Nanobody designs against a DUF4259 domain-containing protein from Cytophagales

Target sequence: MASSDKYTLETAPAERWLDEWRGLGNIGFVEGTLDELLSSTHPDARLCQEALAAAEIVAAANGKPSDGLEEEFLKKTDRFDEDDVEELLDKASSAIDIIMEDSELRDRWASRPDAEDWVAALRDLQNRLK

Starting nanobody, numbered sequentially along the chain: QVQLVESGGGSVQAGGSLRLSCAASGSISSFSFTGWYRQAPGKQRELVAAIWGSGIIVYADFVKGRFTISRDNAKNTVYLQMNSLKPEDTAVYYCKAGRTPGPGGIPAAEYWGQGTQVTVSS

Structure prediction before any mutation:
Amino acid sequence: MASSDKYTLETAPAERWLDEWRGLGNIGFVEGTLDELLSSTHPDARLCQEALAAAEIVAAANGKPSDGLEEEFLKKTDRFDEDDVEELLDKASSAIDIIMEDSELRDRWASRPDAEDWVAALRDLQNRLK
Amino acid sequence: QVQLVESGGGSVQAGGSLRLSCAASGSISSFSFTGWYRQAPGKQRELVAAIWGSGIIVYADFVKGRFTISRDNAKNTVYLQMNSLKPEDTAVYYCKAGRTPGPGGIPAAEYWGQGTQVTVSS
């Protein structure tokens, strides 16, 4: 099984997003990023990679963190209200659907020999949002 | 192309107030993100407050209820009302606006202002 961290957490946009979120730790920044993705027509790759990082935070708050998520970020999710996390599960899953089906990031991966690893990583993340 | 121009900075005593304005040369109602950042000497730039097109508003923890972000679409302006200022609020404050790709081939974009200095003396 390919590591999902390479595709969702270890990209430059995701790392910058996590660094910014490290200083905030609030759920509003996570929700705002997902809402921005959901309101986009054919989202650009940068926004997609930021939204995947945001979705990883939602999965962590749902008790199903990636093994590679730094404990610092996992601890910040402890202060999220459980009802707020519930509302984000569907948003994060819907964002991943758009990323896989109609995005600049999907276009970049479509012709690559490891495209199936990317899809598998995103589906794994989406399963952790259930 | 959109240009963002900050104003309203200056020097105040601790406990004072300032209102920062960020005037956009185009419509800000199309932006999915507008926000204020600050950078003190020797430190990295950090988010102060943001408002998304969805209506979500976020403040950094250090704000602690002292600042309020707002936007006036008719004036194409984003504001930051800063009350109860402390010496540690001293920094250059930058406005940021971002847009996601939209219908009709509208592209993603990100714009930054040039910054306005805020200095709070004890």
């Amino acid at each position: 099984m390919a590591s999902s961290d390479k595709y969702t957490l270890e990209t430059a946009p995701a790392e910058r997003w996590l660094d910014e979120w490290r200083g905030l730790g609030n759920i509003g920044f996570v929700e705002g990023t997902l809402d921005e993705l959901l309101s986009s027509t054919h989202p650009d790759a940068r926004l997609c990679q930021e939204a995947l990082a945001a979705a990883e935070i939602v999965a962590a708050a749902n008790g199903k963190p990636s093994d590679g998520l730094e404990e610092e970020f996992l601890k910040k999710t402890d202060r999220f209200d459980e009802d707020d996390v519930e509302e984000l599960l569907d948003k994060a899953s819907s964002a991943i659907d758009i990323i896989m089906e109609d995005s600049e990031l999907r276009d970049r991966w479509a012709s690559r020999p490891d495209a199936e690893d990317w899809v598998a990583a995103l589906r794994d993340l989406q399963n952790r949002l259930k | 192309q959109v240009q963002l121009v900050e104003s309203g900075g200056g020097s105040v005593q601790a406990g004072g107030s300032l209102r920062l304005s960020c005037a956009a040369s185009g419509s800000i109602s199309s932006f999915s993100f507008t926000g204020w950042y600050r950078q003190a000497p020797g430190k990295q730039r950090e988010l102060v407050a943001a408002i998304w097109g969805s209506g979500i508003i976020v403040y950094a923890d250090f704000v602690k209820g002292r600042f309020t972000i707002s936007r006036d679409n008719a004036k194409n302006t984003v504001y930051l009302q800063m009350n109860s200022l402390k010496p540690e609020d001293t920094a250059v404050y930058y406005c940021k606006a971002g847009r996601t790709p939209g219908p009709g081939g509208i592209p993603a974009a990100e714009y930054w202002g040039q910054g306005t200095q805020v200095t709070v003396s004890s």

All structures and changes in binding described here are computer predictions, and none was measured in the lab.

The first round made the change P101S in the nanobody's CDR3, and the modelled interaction got stronger. Pro101 had rested against the target's Pro43 and Asp44, with its backbone hydrogen bonded to Ser40 and to the backbone of Thr41. Ser101 gave up that packing and the Ser40 bond, kept the link to Thr41, and added side-chain hydrogen bonds to the backbone of Thr41 and His42. A target loop can leave backbone groups available for bonding, and a small hydroxyl probably suited them better than a proline ring did. The serine was carried forward.

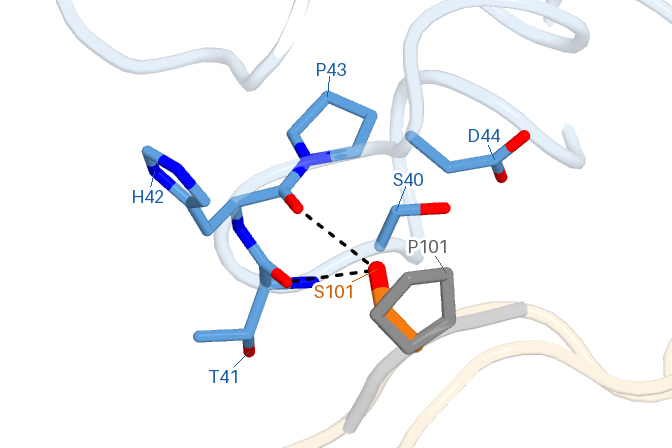
P101S beside target residues Ser40 to Asp44, with the old side chain in gray, the new one in orange and the target's residues in blue. The close-ups each come from a single predicted structure, whose polar contacts are dashed; only those that persist from model to model count as bonds in the text.

Next came V58R in CDR2, which left the predicted interaction far weaker than in the best design so far. Val58 had sat against the target's Asn26, Gly28 and Phe29. The arginine variant could not be placed reliably on the target, so there were no new contacts to read. One possible explanation is that a compact hydrophobic side chain fitted this close approach to the target's backbone and a long, charged one did not. Valine stayed.

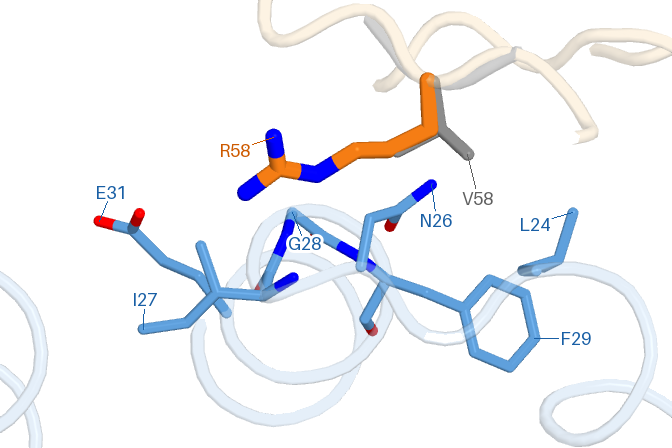
V58R, with the variant laid onto the earlier design's pose, near target residues Leu24, Asn26, Gly28, Phe29 and Glu31.

The third round tried S101G in CDR3, and the modelled interaction weakened sharply. The serine's hydrogen bonds to the target's Thr41 and His42 gave way to a bond from the glycine backbone to Asp44. Elsewhere, the nanobody's Ile56 gained contact with the target's Gly32 and its Pro103 with Thr41, but its Ser54 lost a hydrogen bond to Asp35 and its Asp61 lost a salt bridge to Arg79. Glycine has no side chain to bond with and adds flexibility to an already glycine-rich loop, so it may have loosened the fit well beyond its own position. Ser101 was retained.

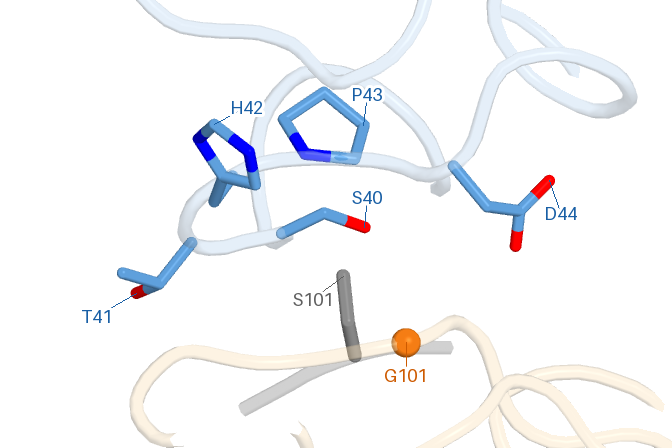
S101G next to the target's Ser40, Thr41, His42, Pro43 and Asp44.

With V58Y in CDR2, the computed interaction became much weaker. As with arginine, no dependable binding arrangement emerged to replace the one in which the nanobody's Val58 met the target's Asn26, Gly28 and Phe29. Tyrosine is uncharged, so charge alone could not account for both results. What the two replacements shared was size, which suggested that the site had little room beyond a valine. The change was dropped.

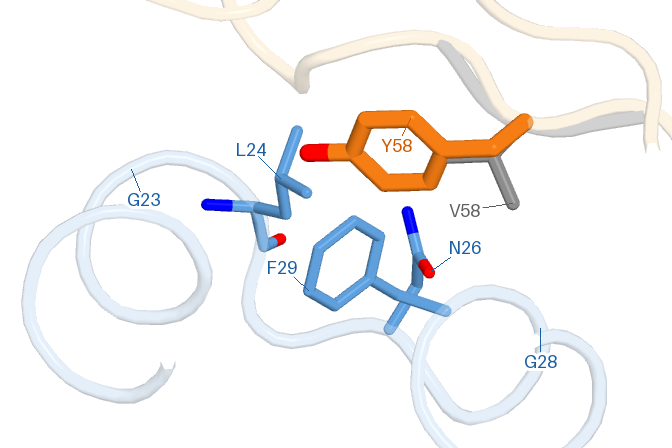
V58Y, with the variant laid onto the earlier design's pose, near target residues Gly23, Leu24, Asn26, Gly28 and Phe29.

The fifth round introduced G98K in CDR3 and strengthened the modelled interaction. Gly98 had made no consistent contact with the target, whereas Lys98 formed salt bridges with the target's Glu36 and Glu50. A flexible side chain ending in a positive charge is a natural partner for neighbouring glutamates. The pairing apparently outweighed the hydrogen bonds lost elsewhere, from the backbone of the nanobody's Tyr59 to the target's Asn26 and from its Thr100 to the target's Ser40. Lys98 joined Ser101 in the best design so far.

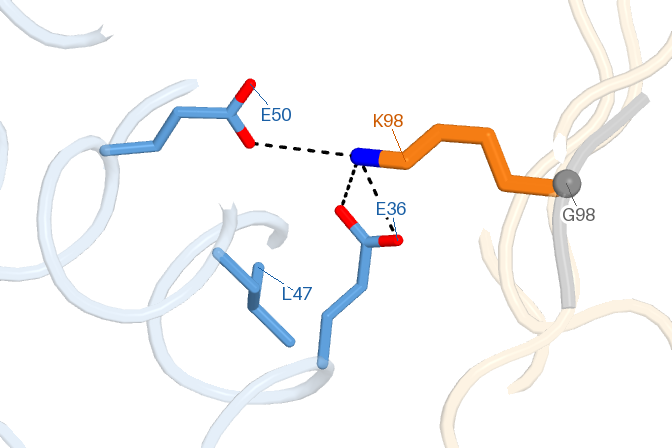
G98K with the target's Glu36, Leu47 and Glu50.

S101F followed in CDR3, and the predicted interaction got weaker. Where the serine had hydrogen bonded to the backbone of the target's Thr41 and His42, phenylalanine only grazed those residues. Its ring cannot donate a conventional hydrogen bond, and it found no substantial packing to compensate. This supported the idea that the target loop wanted a polar partner more than added hydrophobic surface. Serine was kept.

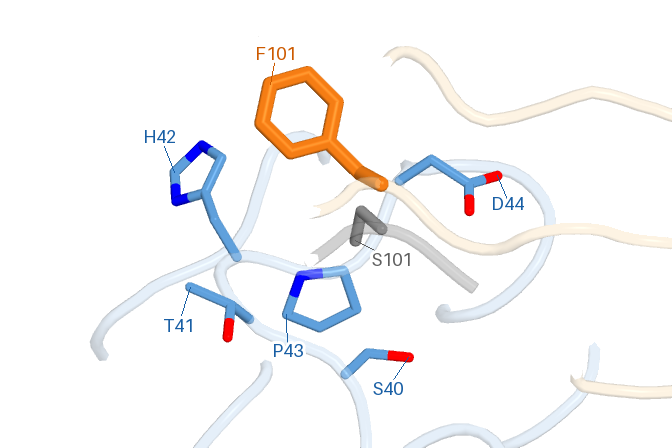
S101F alongside the target loop from Ser40 to Asp44.

The seventh round put S101N at the same position and left the modelled interaction about as strong as before. Asn101 preserved the backbone-to-backbone bond with the target's Thr41 and the hydrogen bond to the backbone of His42. It lost the serine's side-chain bond to Thr41, but bonded to Ser40 through its backbone and also reached the target's Glu104. The amide seemed able to stand in for the hydroxyl, although its wider reach brought no net gain. The best design so far kept Ser101.

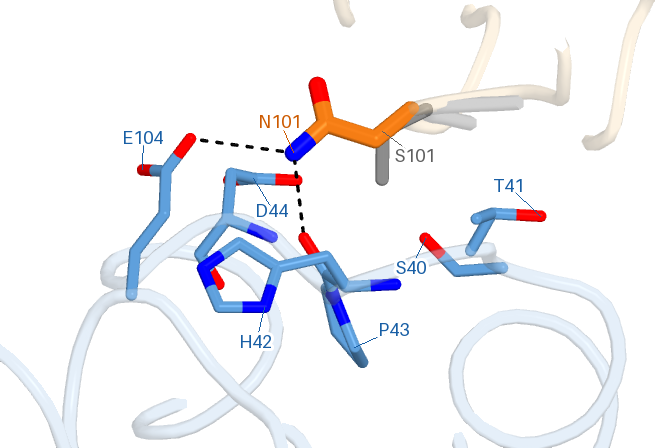
S101N with target residues Ser40 to Asp44 and Glu104.

In the eighth round, W52F in CDR2 made the computed interaction stronger. Trp52 had lain against the target's Phe29, Gly32 and Glu36, and had hydrogen bonded to Glu36 and the backbone of Gly32. Phe52 covered the same residues without those bonds, while the nanobody's framework residue Asp61 gained a backbone-to-backbone hydrogen bond with the target's Gly23. A glycine in a helix leaves a shallow, open patch on which a flat ring can lie. The smaller ring may have let the nanobody settle more comfortably there, though the contacts did not establish this. The tryptophan's hydrogen bonds were evidently dispensable, and Phe52 was carried forward with Lys98 and Ser101.

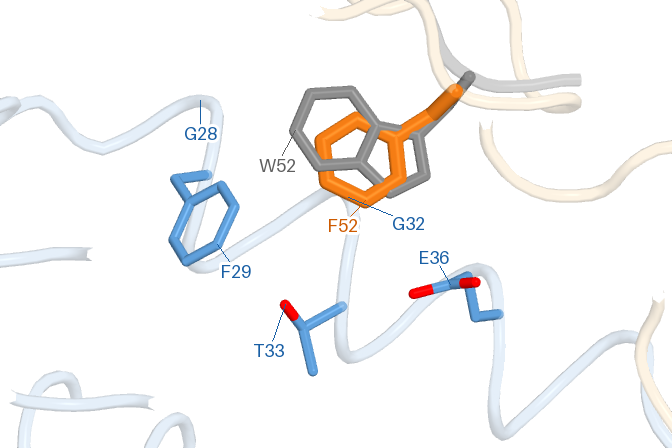
W52F against the target's Gly28, Phe29, Gly32, Thr33 and Glu36.

The next change, F52L, produced a large drop in the strength of the modelled interaction. Leu52 still met the target's Gly32 but no longer packed against Phe29 or Glu36. Other nanobody residues lost contacts too: the framework's Leu47 with the target's Phe29, Val58 with Asn26, and Thr100 with Glu36, although Thr100 regained its hydrogen bond to Ser40. Being hydrophobic was apparently not enough here. A branched leucine lacks the broad face of an aromatic ring, which probably helped to seat the surrounding residues as well. Phenylalanine remained.

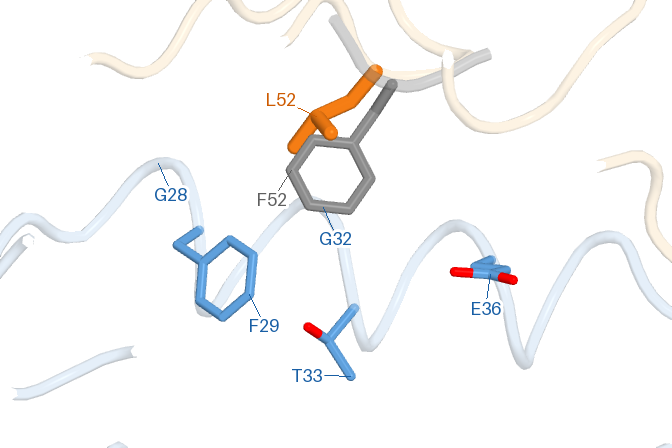
F52L against the target's Gly28, Phe29, Gly32, Thr33 and Glu36.

The tenth round tested Y59S in CDR2, with no appreciable effect on the predicted interaction. In the best design so far, Tyr59 again had its backbone hydrogen bond to the target's Asn26, while Ser59 only brushed Leu24 and Asn26. Neither the ring nor that bond appeared essential, in keeping with the earlier gain from Lys98 despite the loss of the same bond. Tyr59 was left in place.

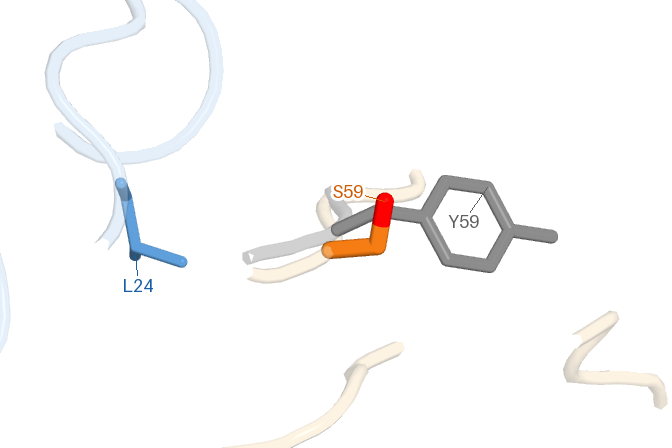
Y59S near the target's Leu24.

F52D, in CDR2, weakened the modelled interaction greatly. The nanobody adopted a different pose, in which Asp52 lay against the target's Thr11 and Ala12 and hydrogen bonded to the backbone of Ala12, in place of the phenylalanine's contacts with Phe29, Gly32 and Glu36. In the original pose, aspartate would have removed the aromatic face and put a negative charge near the target's Glu36, a plausible reason for the move. Together with the leucine result, this pointed to the ring as an anchor for the pose. Phe52 stayed.

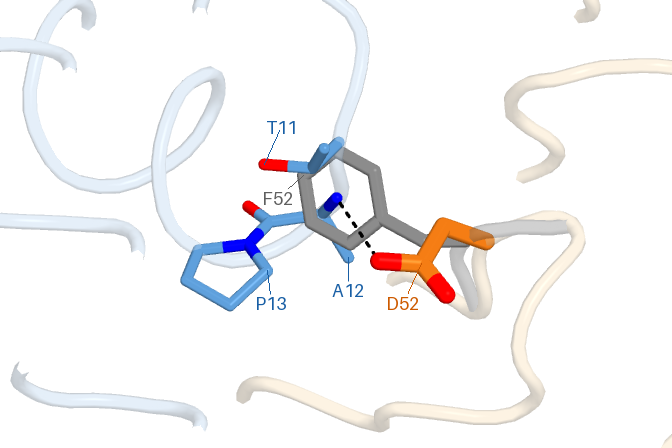
F52D, with the old binder laid onto the new pose, near the target's Thr11, Ala12 and Pro13.

The twelfth round repeated S101N, now with Phe52 present, and the computed interaction held about level. Asparagine again replaced the serine's bonding pattern with hydrogen bonds to the target's Ser40, Thr41, His42 and Glu104. The nanobody's Thr100 picked up contact with the target's Leu47, while its Asp61 lost the salt bridge to Arg79. Asparagine thus matched serine with either aromatic residue at position 52, and serine was again retained.

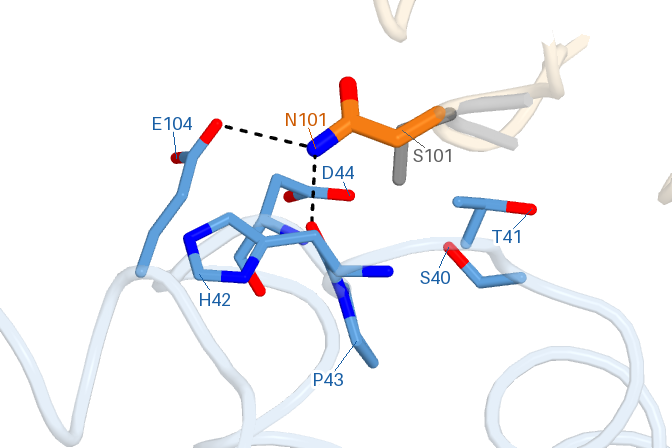
S101N in the Phe52 design, with target residues Ser40 to Asp44 and Glu104.

After E110W in CDR3, the modelled interaction was essentially unchanged. Glu110 had formed a salt bridge with the target's Arg46, and Trp110 instead rested against Arg46 and Asp44. An indole ring can lie along an arginine side chain, so the new packing may have roughly repaid the lost charge pair. Alternatively, the position may have contributed little with either residue. The best design so far kept its glutamate.

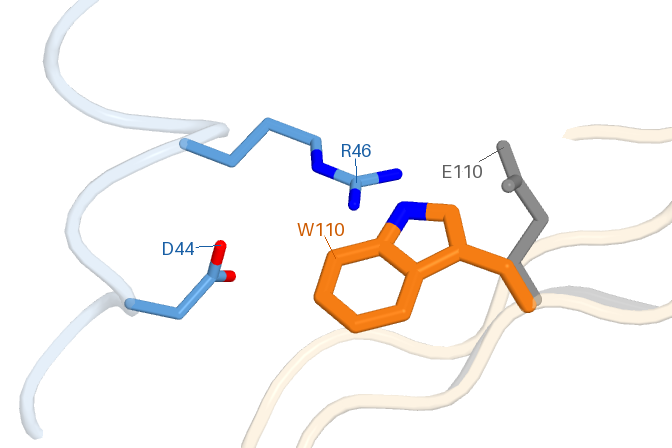
E110W beside the target's Asp44 and Arg46.

The fourteenth round made S101Q in CDR3, and the predicted interaction neither strengthened nor weakened to any clear degree. Like asparagine, glutamine kept the backbone link to the target's Thr41 and the bond to the backbone of His42, lost the side-chain bond to Thr41, and added bonds to Ser40 and Glu104. The nanobody's Thr100 again touched the target's Leu47. Length seemed to matter little among these polar side chains, provided they could bond to the target loop. Glutamine was not adopted.

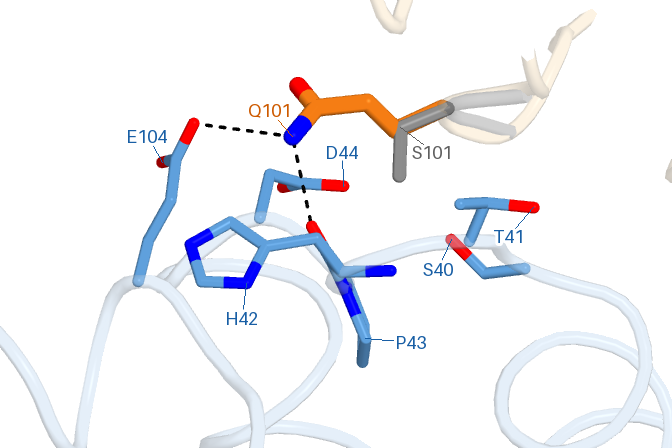
S101Q with target residues Ser40 to Asp44 and Glu104.

K98R in CDR3 left the modelled interaction at much the same strength. Lys98 had paired with the target's Glu36 and Glu50. Arg98 paired only with Glu36 and brought its charge close to the target's like-charged Arg46, while the nanobody's Thr100 recovered a hydrogen bond to Ser40. That bond may have offset the less favorable charge arrangement, or the shared salt bridge to Glu36 may have been the one that mattered most. Lysine was kept.

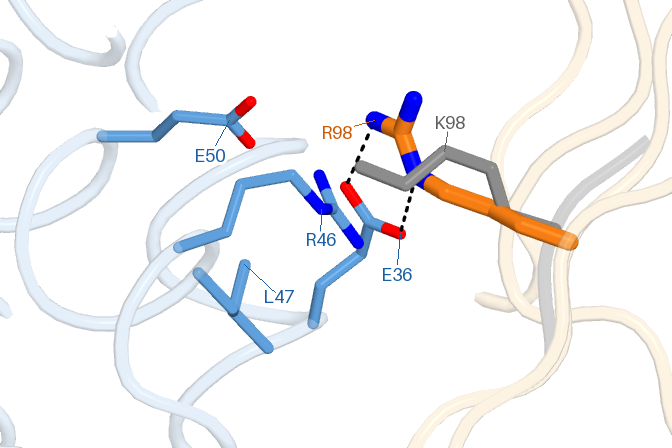
K98R among the target's Glu36, Arg46, Leu47 and Glu50.

The change G102R, also in CDR3, made little difference to the computed interaction. Glycine and arginine alike made only glancing contact with the target's Thr41, although the nanobody's Pro103 came to rest against that residue in the variant. Unlike Lys98, the added positive charge found no acidic partner, which suggested that charge helped this interface only where it was well placed. Gly102 remained.

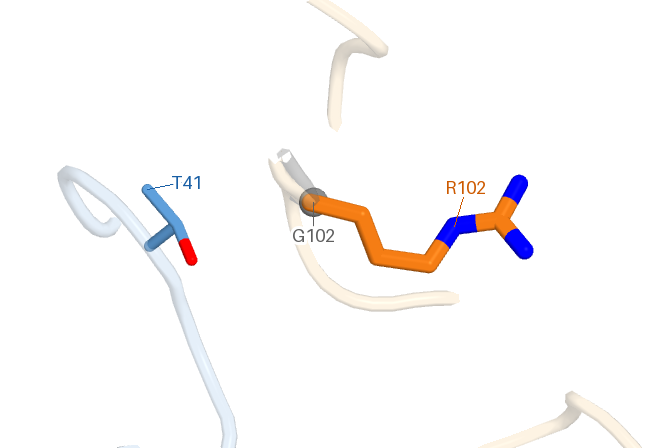
G102R near the target's Thr41.

The best design overall carried W52F, G98K and P101S. Its modelled interaction was far stronger than that of the starting nanobody, and its interface was predicted with confidence.

Final nanobody sequence: QVQLVESGGGSVQAGGSLRLSCAASGSISSFSFTGWYRQAPGKQRELVAAIFGSGIIVYADFVKGRFTISRDNAKNTVYLQMNSLKPEDTAVYYCKAKRTSGPGGIPAAEYWGQGTQVTVSS

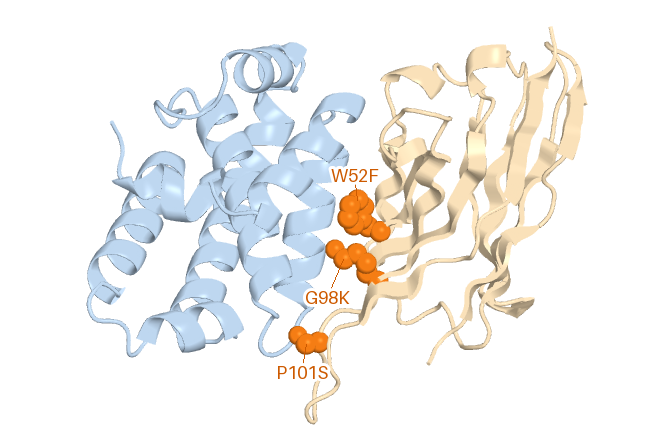
The whole final complex, with the target in pale blue, the nanobody in pale orange and the side chains that differ from the start as orange spheres.

Taken together, the predictions favored an aromatic ring at nanobody position 52, lying over the target's Phe29, Gly32 and Glu36, with phenylalanine ahead of tryptophan. They favored the compact valine at position 58, against the target's Asn26, Gly28 and Phe29. In CDR3 they favored a positive charge at position 98, directed at the target's Glu36 and, with lysine, Glu50. Position 101 did best with an uncharged polar side chain that could bond to the target's backbone around Thr41 and His42, and serine, asparagine and glutamine served about equally.

The final model also paired the nanobody's Ser32 with the target's Glu36, Tyr37 with Glu20, Ser54 with Asp35 and Asp61 with Arg79, with packing from the nanobody's Leu47, Ile56, Thr100 and Ala108, but none of these positions was varied. Positions 59, 102 and 110 each tolerated the one replacement tried. The predictions argued against leucine or aspartate at position 52, large side chains at position 58, and glycine, phenylalanine or a return to proline at position 101.